# Editing an antibody against a TusE/DsrC/DsvC family sulfur relay protein

The target is a TusE/DsrC/DsvC family sulfur relay protein from Thermanaerosceptrum fracticalcis.

Target sequence: MAMARMDREGYLVDWSEWDEEVAQVLARDEGIEHLTEKHWLVISFIRNYYEDFQQIPSLRKICTHTGLNTLEIYRLFPSGPVRGPCRIAGLSSLSGC

Starting antibody Fv, with heavy (H:) and light (L:) chains each numbered sequentially: VH: QVQLVQSGAEVKKPGSSVKVSCKASGYSTTVHVIHWVRQAPGQGLEWMGWIIIIIGVAQYNEKFKGRVTITADKSTSTAYMELSSLRSEDTAVYYCARRQRGTLYWGQGTTVTVSS VL: DIQMTQSPSSLSASVGDRVTITCKASQNIDNALAWYQQKPGKAPKSLISSGNTLASGVPSRFSGSGSGTDFTLTISSLQPEDFATYFCQQLYDDPRTFGQGTKVEIK

This is the structural model for those sequences.
Amino acid sequence: MAMARMDREGYLVDWSEWDEEVAQVLARDEGIEHLTEKHWLVISFIRNYYEDFQQIPSLRKICTHTGLNTLEIYRLFPSGPVRGPCRIAGLSSLSGC
Amino acid sequence: QVQLVQSGAEVKKPGSSVKVSCKASGYSTTVHVIHWVRQAPGQGLEWMGWIIIIIGVAQYNEKFKGRVTITADKSTSTAYMELSSLRSEDTAVYYCARRQRGTLYWGQGTTVTVSS
Amino acid sequence: DIQMTQSPSSLSASVGDRVTITCKASQNIDNALAWYQQKPGKAPKSLISSGNTLASGVPSRFSGSGSGTDFTLTISSLQPEDFATYFCQQLYDDPRTFGQGTKVEIK
């Protein structure tokens, strides 16, 4: 059984292998030393939204449902306010990241 | 796949509290959202709240006005729902549930009966 | 809170009938609607997500349509195992409210 594999672009290959440790590994690769409560709100919203709808949410939906403004989300995720948290949530370009 | 196993039925007096457990089994369960839903006899479904097990962050339906507390123990992948100041209208089956790929997986339900 | 109103509250039908159940949201919920089937004494079972997406293992006689505020669950040819209560639920905003249910009974 393959453990938490990443593709050449650094995305998790198997969504079902995602857990807190995988998220921390991805976050550190993104330049995030530790995932704070605000990080987890965004990441958990994206994962929950994907489980509900099999789609990633727009930035506006992220802001609305987390209570964070766009500037705060840009600060939390250096590689982008949707791409960064989407990747850390274990989603890939095939999921629309 | 993911299975949700709830604690057993309870009979409670008015004014007391009940705490229902929901253990998630399967792999990768601690990072997911667990919902709590109740159903009074012969009635519809009522969403009570949800929790993210890994960080213990919960959201609540305001209708319960702070009577509900949802907690988690990430080491056991278990969510808890505690309802305080019980009334007869709180008699219901309490469900935990988790969505995966659009499908909502439900626990078996916990019957809570509030009677004097 | 977003109110979900189902119609009808109950209906009687025969095996083979086409059954439609409607669910109306008090505001736009995009396609954020799920349908559930519940038999007595059992937990609900998922039928439809995102307004029209069939859950795994659900027979193709079930279909969902609609977006915005008006949604429909259709059973194209009712089978004996389909006599149950059906609920919609909006997933757009918290609290994630349910419709009051529609009981489908044998004629």

Every structure and outcome here is a computed prediction, and nothing has been measured.

## Trial 1: H:His32Tyr and H:Val33Tyr

Changing H:histidine 32 to tyrosine and H:valine 33 to tyrosine, both in CDR-H1, makes predicted binding much stronger. H:His32 has no lasting contact with the target, whose residues are written without a prefix. H:Tyr32 lies against Arg47, Asn48 and Glu51 on a target helix and hydrogen bonds to Arg47 and Glu51. H:Tyr33 keeps the valine's packing on Asn48 and adds a backbone hydrogen bond to it.

Nearby, the backbone of H:Val31 gains hydrogen bonds to Ser44 and Asn48, and H:Ile55 meets Glu37. The rings may help seat the whole loop against the helix, though neither can take the credit alone. Both enter the parent sequence, the best design so far, against which each new trial is compared.

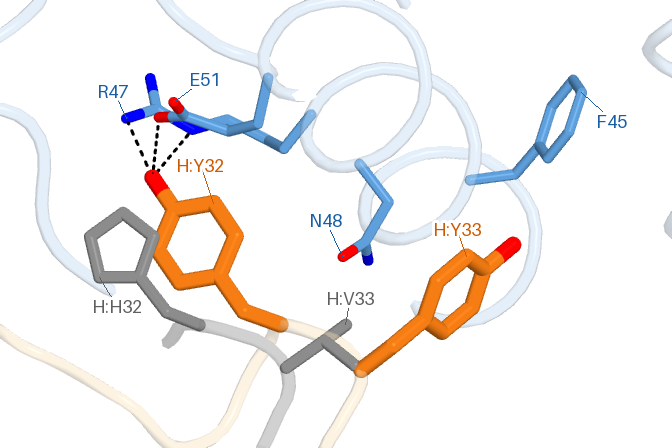
H:His32Tyr and H:Val33Tyr beside Phe45, Arg47, Asn48 and Glu51, with old side chains in gray, new ones in orange and target residues in blue. Dashes in these pictures mark polar contacts in a single prediction; the discussion ignores those that don't recur across predictions.

## Trial 2: H:Gly102Arg

With H:glycine 102 to arginine in CDR-H3, predicted binding is about the same. The main-chain hydrogen bond with Glu51 survives, and the arginine also bonds to the backbone of Phe53 and rests on Gln54. The cost of ordering a long, flexible side chain may offset these additions. The glycine stays.

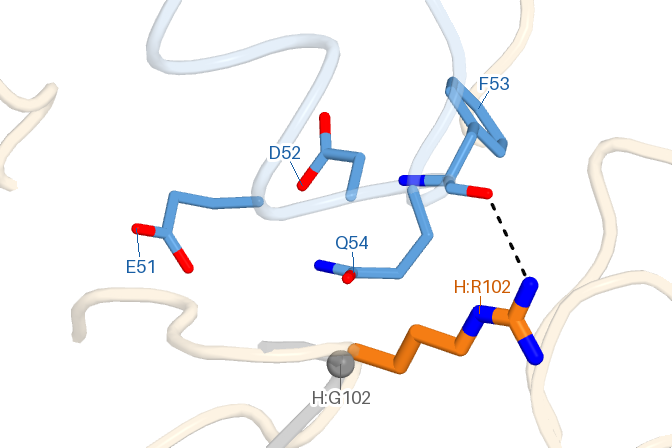
H:Gly102Arg with the target's Glu51, Asp52, Phe53 and Gln54.

## Trial 3: H:Tyr32His and H:Tyr33Gln

Predicted binding is weaker after H:tyrosine 32 to histidine and H:tyrosine 33 to glutamine. The histidine covers the same residues and still bonds to Glu51, but loses the hydrogen bond to Arg47. The glutamine preserves the contacts with Asn48. H:Val31 loses its bond to Ser44, while H:Lys74 gains a salt bridge with Glu20. The smaller pair perhaps supports the loop less well, and the parent sequence keeps its tyrosines.

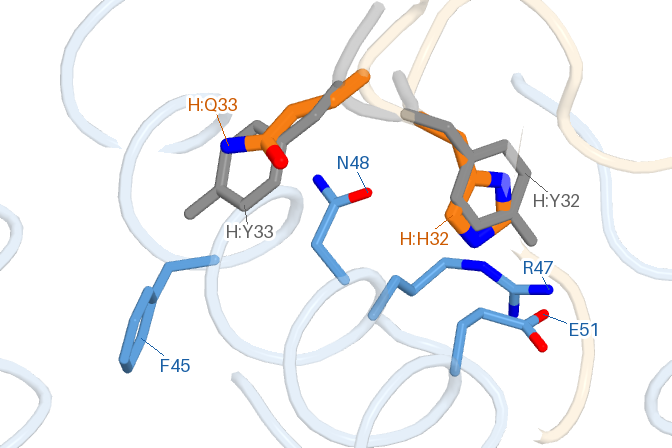
H:Tyr32His and H:Tyr33Gln near Phe45, Arg47, Asn48 and Glu51 of the target.

## Trial 4: L:Tyr92Asn

In CDR-L3, L:tyrosine 92 to asparagine gives stronger predicted binding. The tyrosine's backbone hydrogen bond to Lys61 disappears, and the asparagine only grazes Lys61 and His65. Next door, L:Leu91 begins to pack against Asp52. Removing a bulky ring may let the loop settle, but the contacts offer no clear explanation. The edit is carried forward.

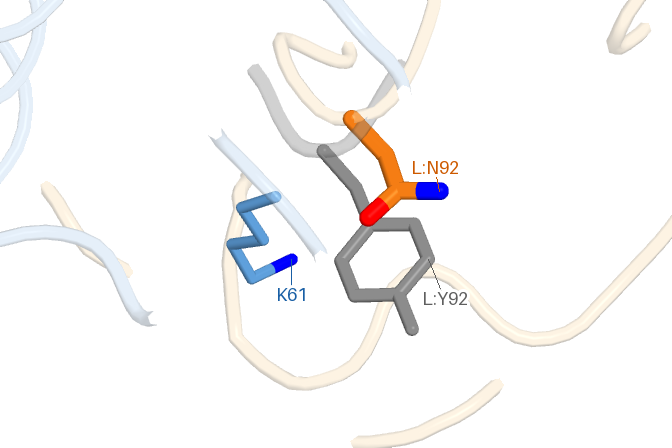
L:Tyr92Asn next to the target's Lys61.

## Trial 5: H:Arg101Lys

The CDR-H3 edit H:arginine 101 to lysine leaves predicted binding essentially unchanged. The arginine holds Glu51 through its backbone. The lysine loses the bond between the two main chains but keeps another from its own backbone to Glu51, suggesting that the side chain matters little. The parent sequence is unaltered.

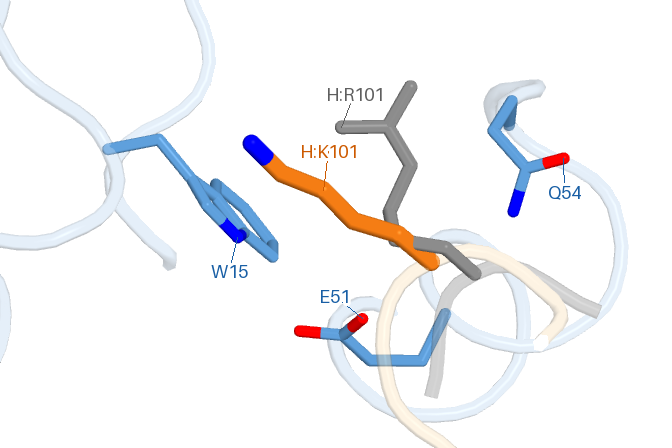
H:Arg101Lys with the target's Trp15, Glu51 and Gln54.

## Trial 6: H:Val57Tyr and H:Arg101Lys

Combining H:valine 57 to tyrosine with H:arginine 101 to lysine also keeps predicted binding level. In CDR-H2, the tyrosine packs against Leu41, which the valine only brushes, and the lysine behaves as before. Since the lysine alone is neutral, the added packing seems to be worth little. Neither edit is kept.

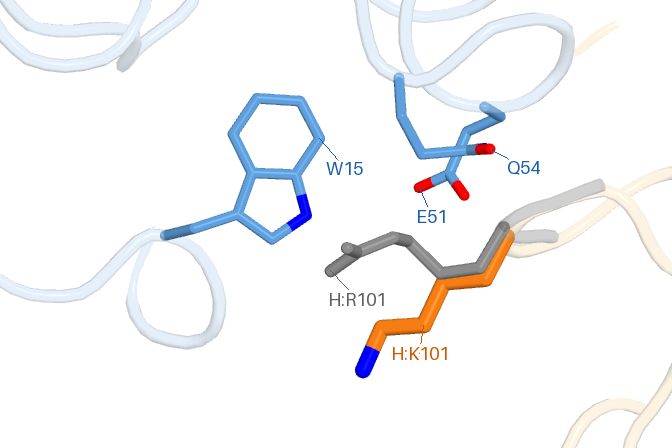
H:Arg101Lys, one of this trial's edits, near Trp15, Glu51 and Gln54 of the target.

## Trial 7: H:Leu104Ala

Predicted binding holds steady with H:leucine 104 to alanine. Neither side chain at this CDR-H3 position makes a sustained contact with the target. Elsewhere, H:Arg99 and L:Leu91 stop packing on Asp52 and H:Val57 meets Glu37, with no evident net effect. The leucine remains.

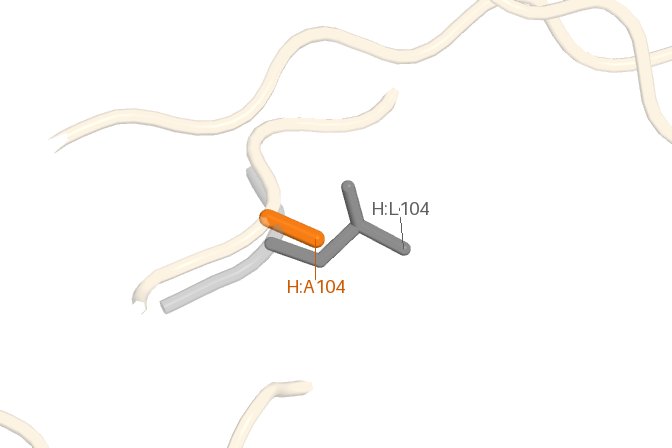
H:Leu104Ala, with no target residue near enough to be drawn.

## Trial 8: H:Tyr27Asp

Switching H:tyrosine 27 to aspartate in CDR-H1 makes no real difference to predicted binding. Neither residue engages the target consistently, which may be why such a large chemical change is tolerated. L:Leu91 again loses its packing on Asp52, so that contact looks dispensable. The edit is set aside.

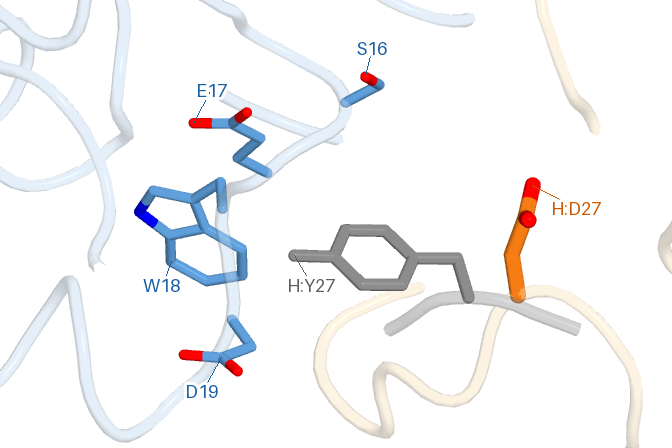
H:Tyr27Asp alongside the target's Ser16, Glu17, Trp18 and Asp19.

## Trial 9: H:Thr30Leu and H:Ile54Leu

Together, H:threonine 30 to leucine and H:isoleucine 54 to leucine strengthen predicted binding. In CDR-H1, the threonine's hydrogen bond to Glu20 gives way to one from the leucine's backbone. In CDR-H2, H:Leu54 rests on Glu20 and Trp40, as the isoleucine does. H:Val31 gains packing on Arg47 and gives up its hydrogen bond to Ser44.

A better nonpolar fit around Glu20 and Trp40 is plausible, but the effects of the two edits cannot be separated. Both join the parent sequence.

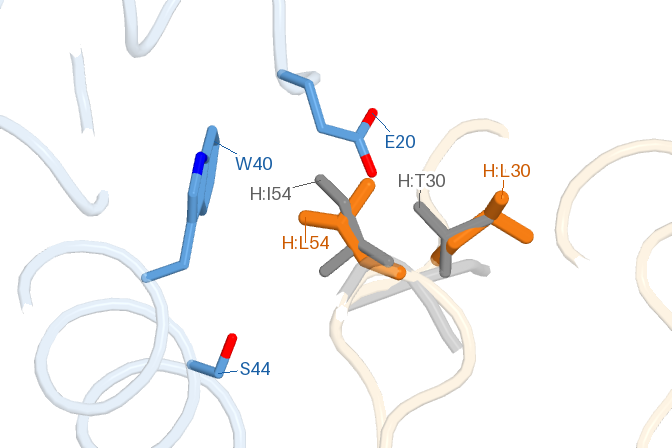
H:Thr30Leu and H:Ile54Leu with the target's Glu20, Trp40 and Ser44.

## Trial 10: H:Tyr32Arg and L:Leu91Tyr

Predicted binding becomes much weaker with H:tyrosine 32 to arginine and L:leucine 91 to tyrosine. H:Arg32 forms a salt bridge with Glu51, but it also brings a positive charge close to Arg47, where the tyrosine packs and hydrogen bonds. H:Val31 loses its packing on Ser44 and Arg47, and H:Leu30 trades its bond to Glu20 for packing.

L:Tyr91 touches Asp52 and Phe53 just as the leucine does. Repulsion that unsettles CDR-H1 is therefore the likelier cause, although the larger ring at L:91 could contribute. Both edits are dropped.

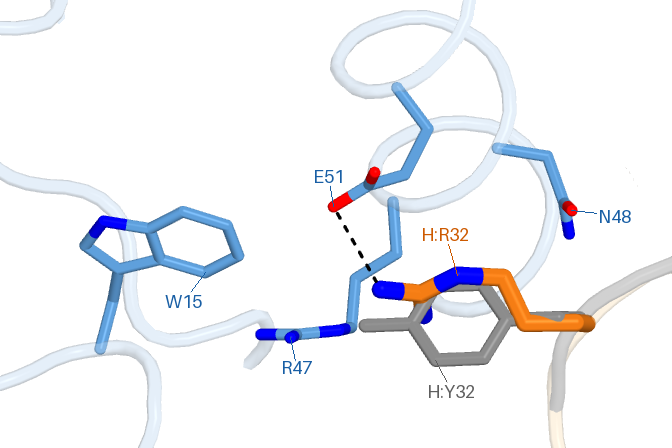
H:Tyr32Arg among the target's Trp15, Arg47, Asn48 and Glu51.

## Trial 11: H:Arg101Asn

After H:arginine 101 to asparagine, predicted binding is about as strong as before. The short, neutral residue preserves the backbone hydrogen bonds to Glu51. Together with the lysine result, this suggests that the position contributes its main chain and needs no positive charge. The arginine stays.

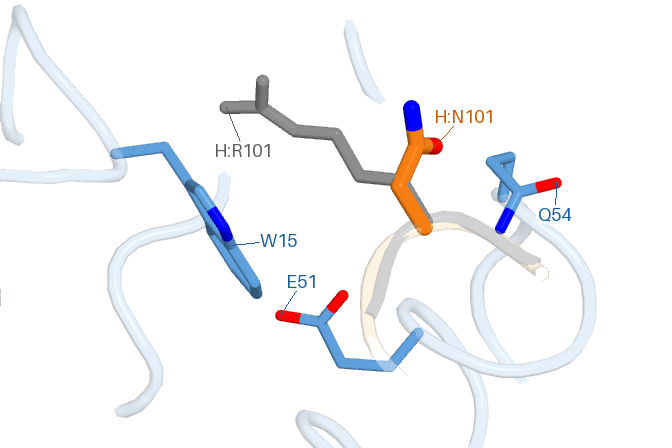
H:Arg101Asn near the target's Trp15, Glu51 and Gln54.

## Trial 12: H:Thr29Tyr and H:Val57Lys

Pairing H:threonine 29 to tyrosine with H:valine 57 to lysine weakens predicted binding. The threonine, in CDR-H1, nestles against Trp18 and Asp19 in a target loop, whereas the tyrosine finds no stable contact. H:Lys57, like the valine, only skims Glu37 and Leu41. H:Leu30 loses its bond to Glu20, and packing goes from H:Val31 on Arg47 and L:Leu91 on Asp52.

The ring may be too large for the threonine's place, though the lysine's share is unknown. Neither edit goes forward.

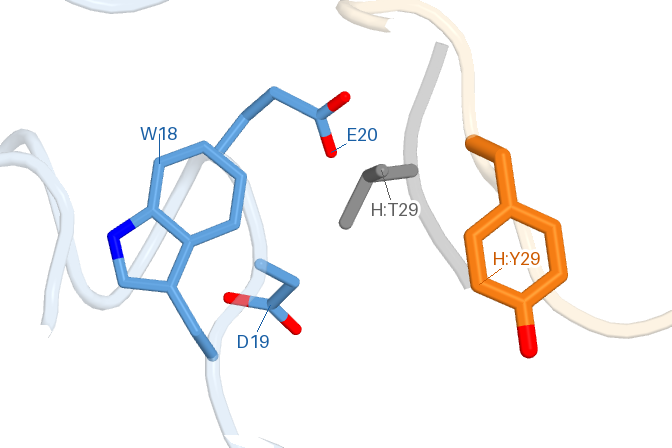
H:Thr29Tyr beside the target's Trp18, Asp19 and Glu20.

## Trial 13: H:Val31Gly and H:Ile55Arg

The edits H:valine 31 to glycine and H:isoleucine 55 to arginine make predicted binding far weaker. The valine sits among Trp18, Glu20, Trp40, Ser44 and Arg47. Glycine loses all that packing and keeps only the backbone bond to Asn48. In CDR-H2, H:Arg55 forms salt bridges with Glu20 and Glu37 and still touches Trp40, but gives up the isoleucine's packing on Glu37 and Leu41.

The losses spread to H:Leu30 at Glu20, H:Tyr32 at Arg47 and H:Ile52 at Ser44. The new charge pairs apparently cannot make up for the lost nonpolar fit, and the parent sequence stands.

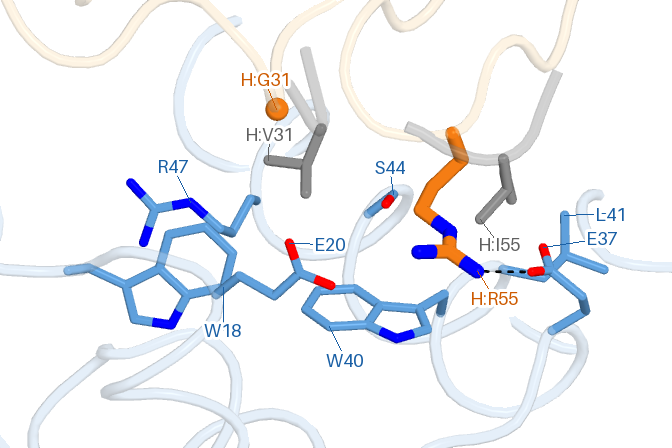
H:Val31Gly and H:Ile55Arg with the target's Trp18, Glu20, Glu37, Trp40, Leu41, Ser44 and Arg47.

## Trial 14: H:Val31Thr and L:Leu91Phe

With H:valine 31 to threonine and L:leucine 91 to phenylalanine, predicted binding is weaker. Threonine resembles valine in shape and retains the contacts with Trp18, Trp40, Ser44 and Asn48, but not those with Glu20 and Arg47. H:Tyr32 also stops packing on Arg47, while L:Phe91 keeps the leucine's partners, Asp52 and Phe53. A hydroxyl may sit poorly between the tryptophans, or L:91 may not suit a ring. Neither edit is adopted.

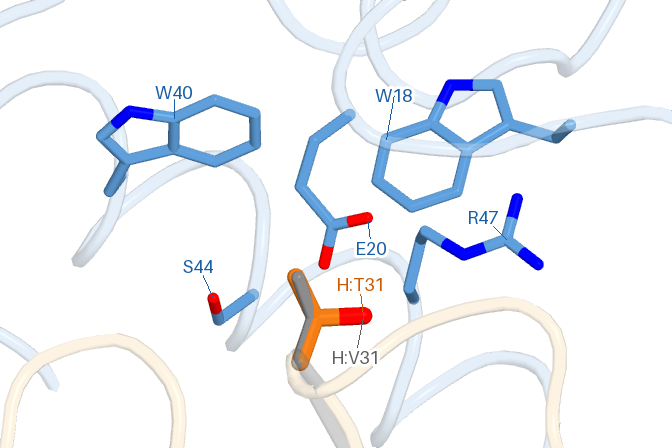
H:Val31Thr among the target's Trp18, Glu20, Trp40, Ser44 and Arg47.

## Trial 15: H:Tyr32Phe and H:Gln100Lys

Predicted binding changes little with H:tyrosine 32 to phenylalanine and H:glutamine 100 to lysine. The phenylalanine loses the tyrosine's hydrogen bonds and packing with Arg47 and Glu51, and only brushes Asn48. In CDR-H3, H:Lys100 stays at the fringe of Glu51, as the glutamine does. H:Val31 also comes off Arg47, and L:Leu91 off Asp52.

These losses leave the level outcome unexplained. The tyrosine's hydroxyl may matter less than it appears to, or the lysine's charge may compensate. The parent sequence is retained.

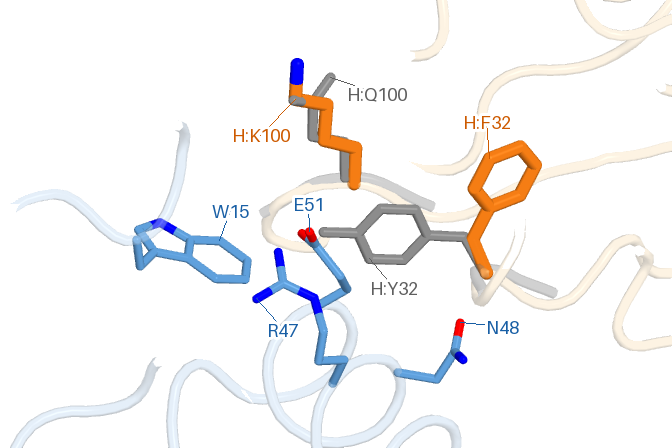
H:Tyr32Phe and H:Gln100Lys near the target's Trp15, Arg47, Asn48 and Glu51.

## The final design

The best design is the one from trial 9, carrying H:Leu30, H:Tyr32, H:Tyr33, H:Leu54 and L:Asn92. Its predicted binding is much stronger than that of the starting antibody, and its interface is modelled with confidence.

Final sequence: VH: QVQLVQSGAEVKKPGSSVKVSCKASGYSTLVYYIHWVRQAPGQGLEWMGWIIILIGVAQYNEKFKGRVTITADKSTSTAYMELSSLRSEDTAVYYCARRQRGTLYWGQGTTVTVSS VL: DIQMTQSPSSLSASVGDRVTITCKASQNIDNALAWYQQKPGKAPKSLISSGNTLASGVPSRFSGSGSGTDFTLTISSLQPEDFATYFCQQLNDDPRTFGQGTKVEIK

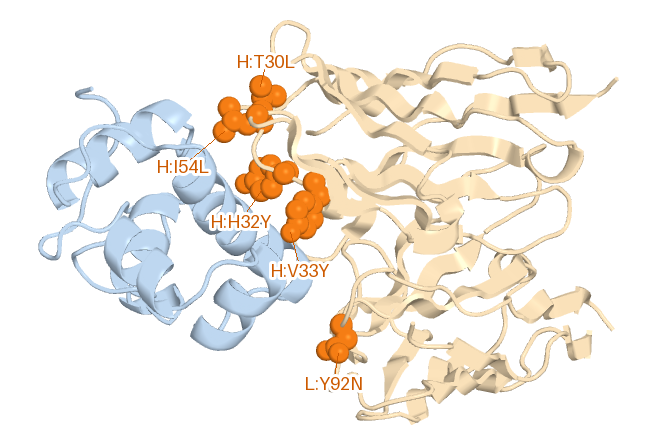
The whole final complex, with the target in pale blue, the binder in pale orange and side chains that differ from the start as orange spheres.

## What this target wants

The predictions favor a close fit from CDR-H1: a compact H:Thr29 against Trp18 and Asp19, a nonpolar H:Val31 between Trp18 and Trp40, and uncharged aromatic rings at H:32 and H:33 along Arg47, Asn48 and Glu51. They also favor the leucine pair at H:30 and H:54, with H:Ile55 extending the aliphatic cover over Trp40 and Leu41.

Further along, H:101 and H:102 hold Glu51 through their backbones and tolerate the other side chains tried. H:Arg99 and L:Arg96 form salt bridges with Asp52, and L:Ala32 and L:Leu91 lie against Phe53, though of these only L:91 is varied. At L:92, asparagine is preferred to tyrosine.

The predictions argue against a positive charge beside Arg47, glycine or threonine at H:31, arginine at H:55, and bulky rings at H:29 or L:91, with the caution that each appears only in a paired edit. In these models, a new salt bridge does not rescue a design that loses its close packing.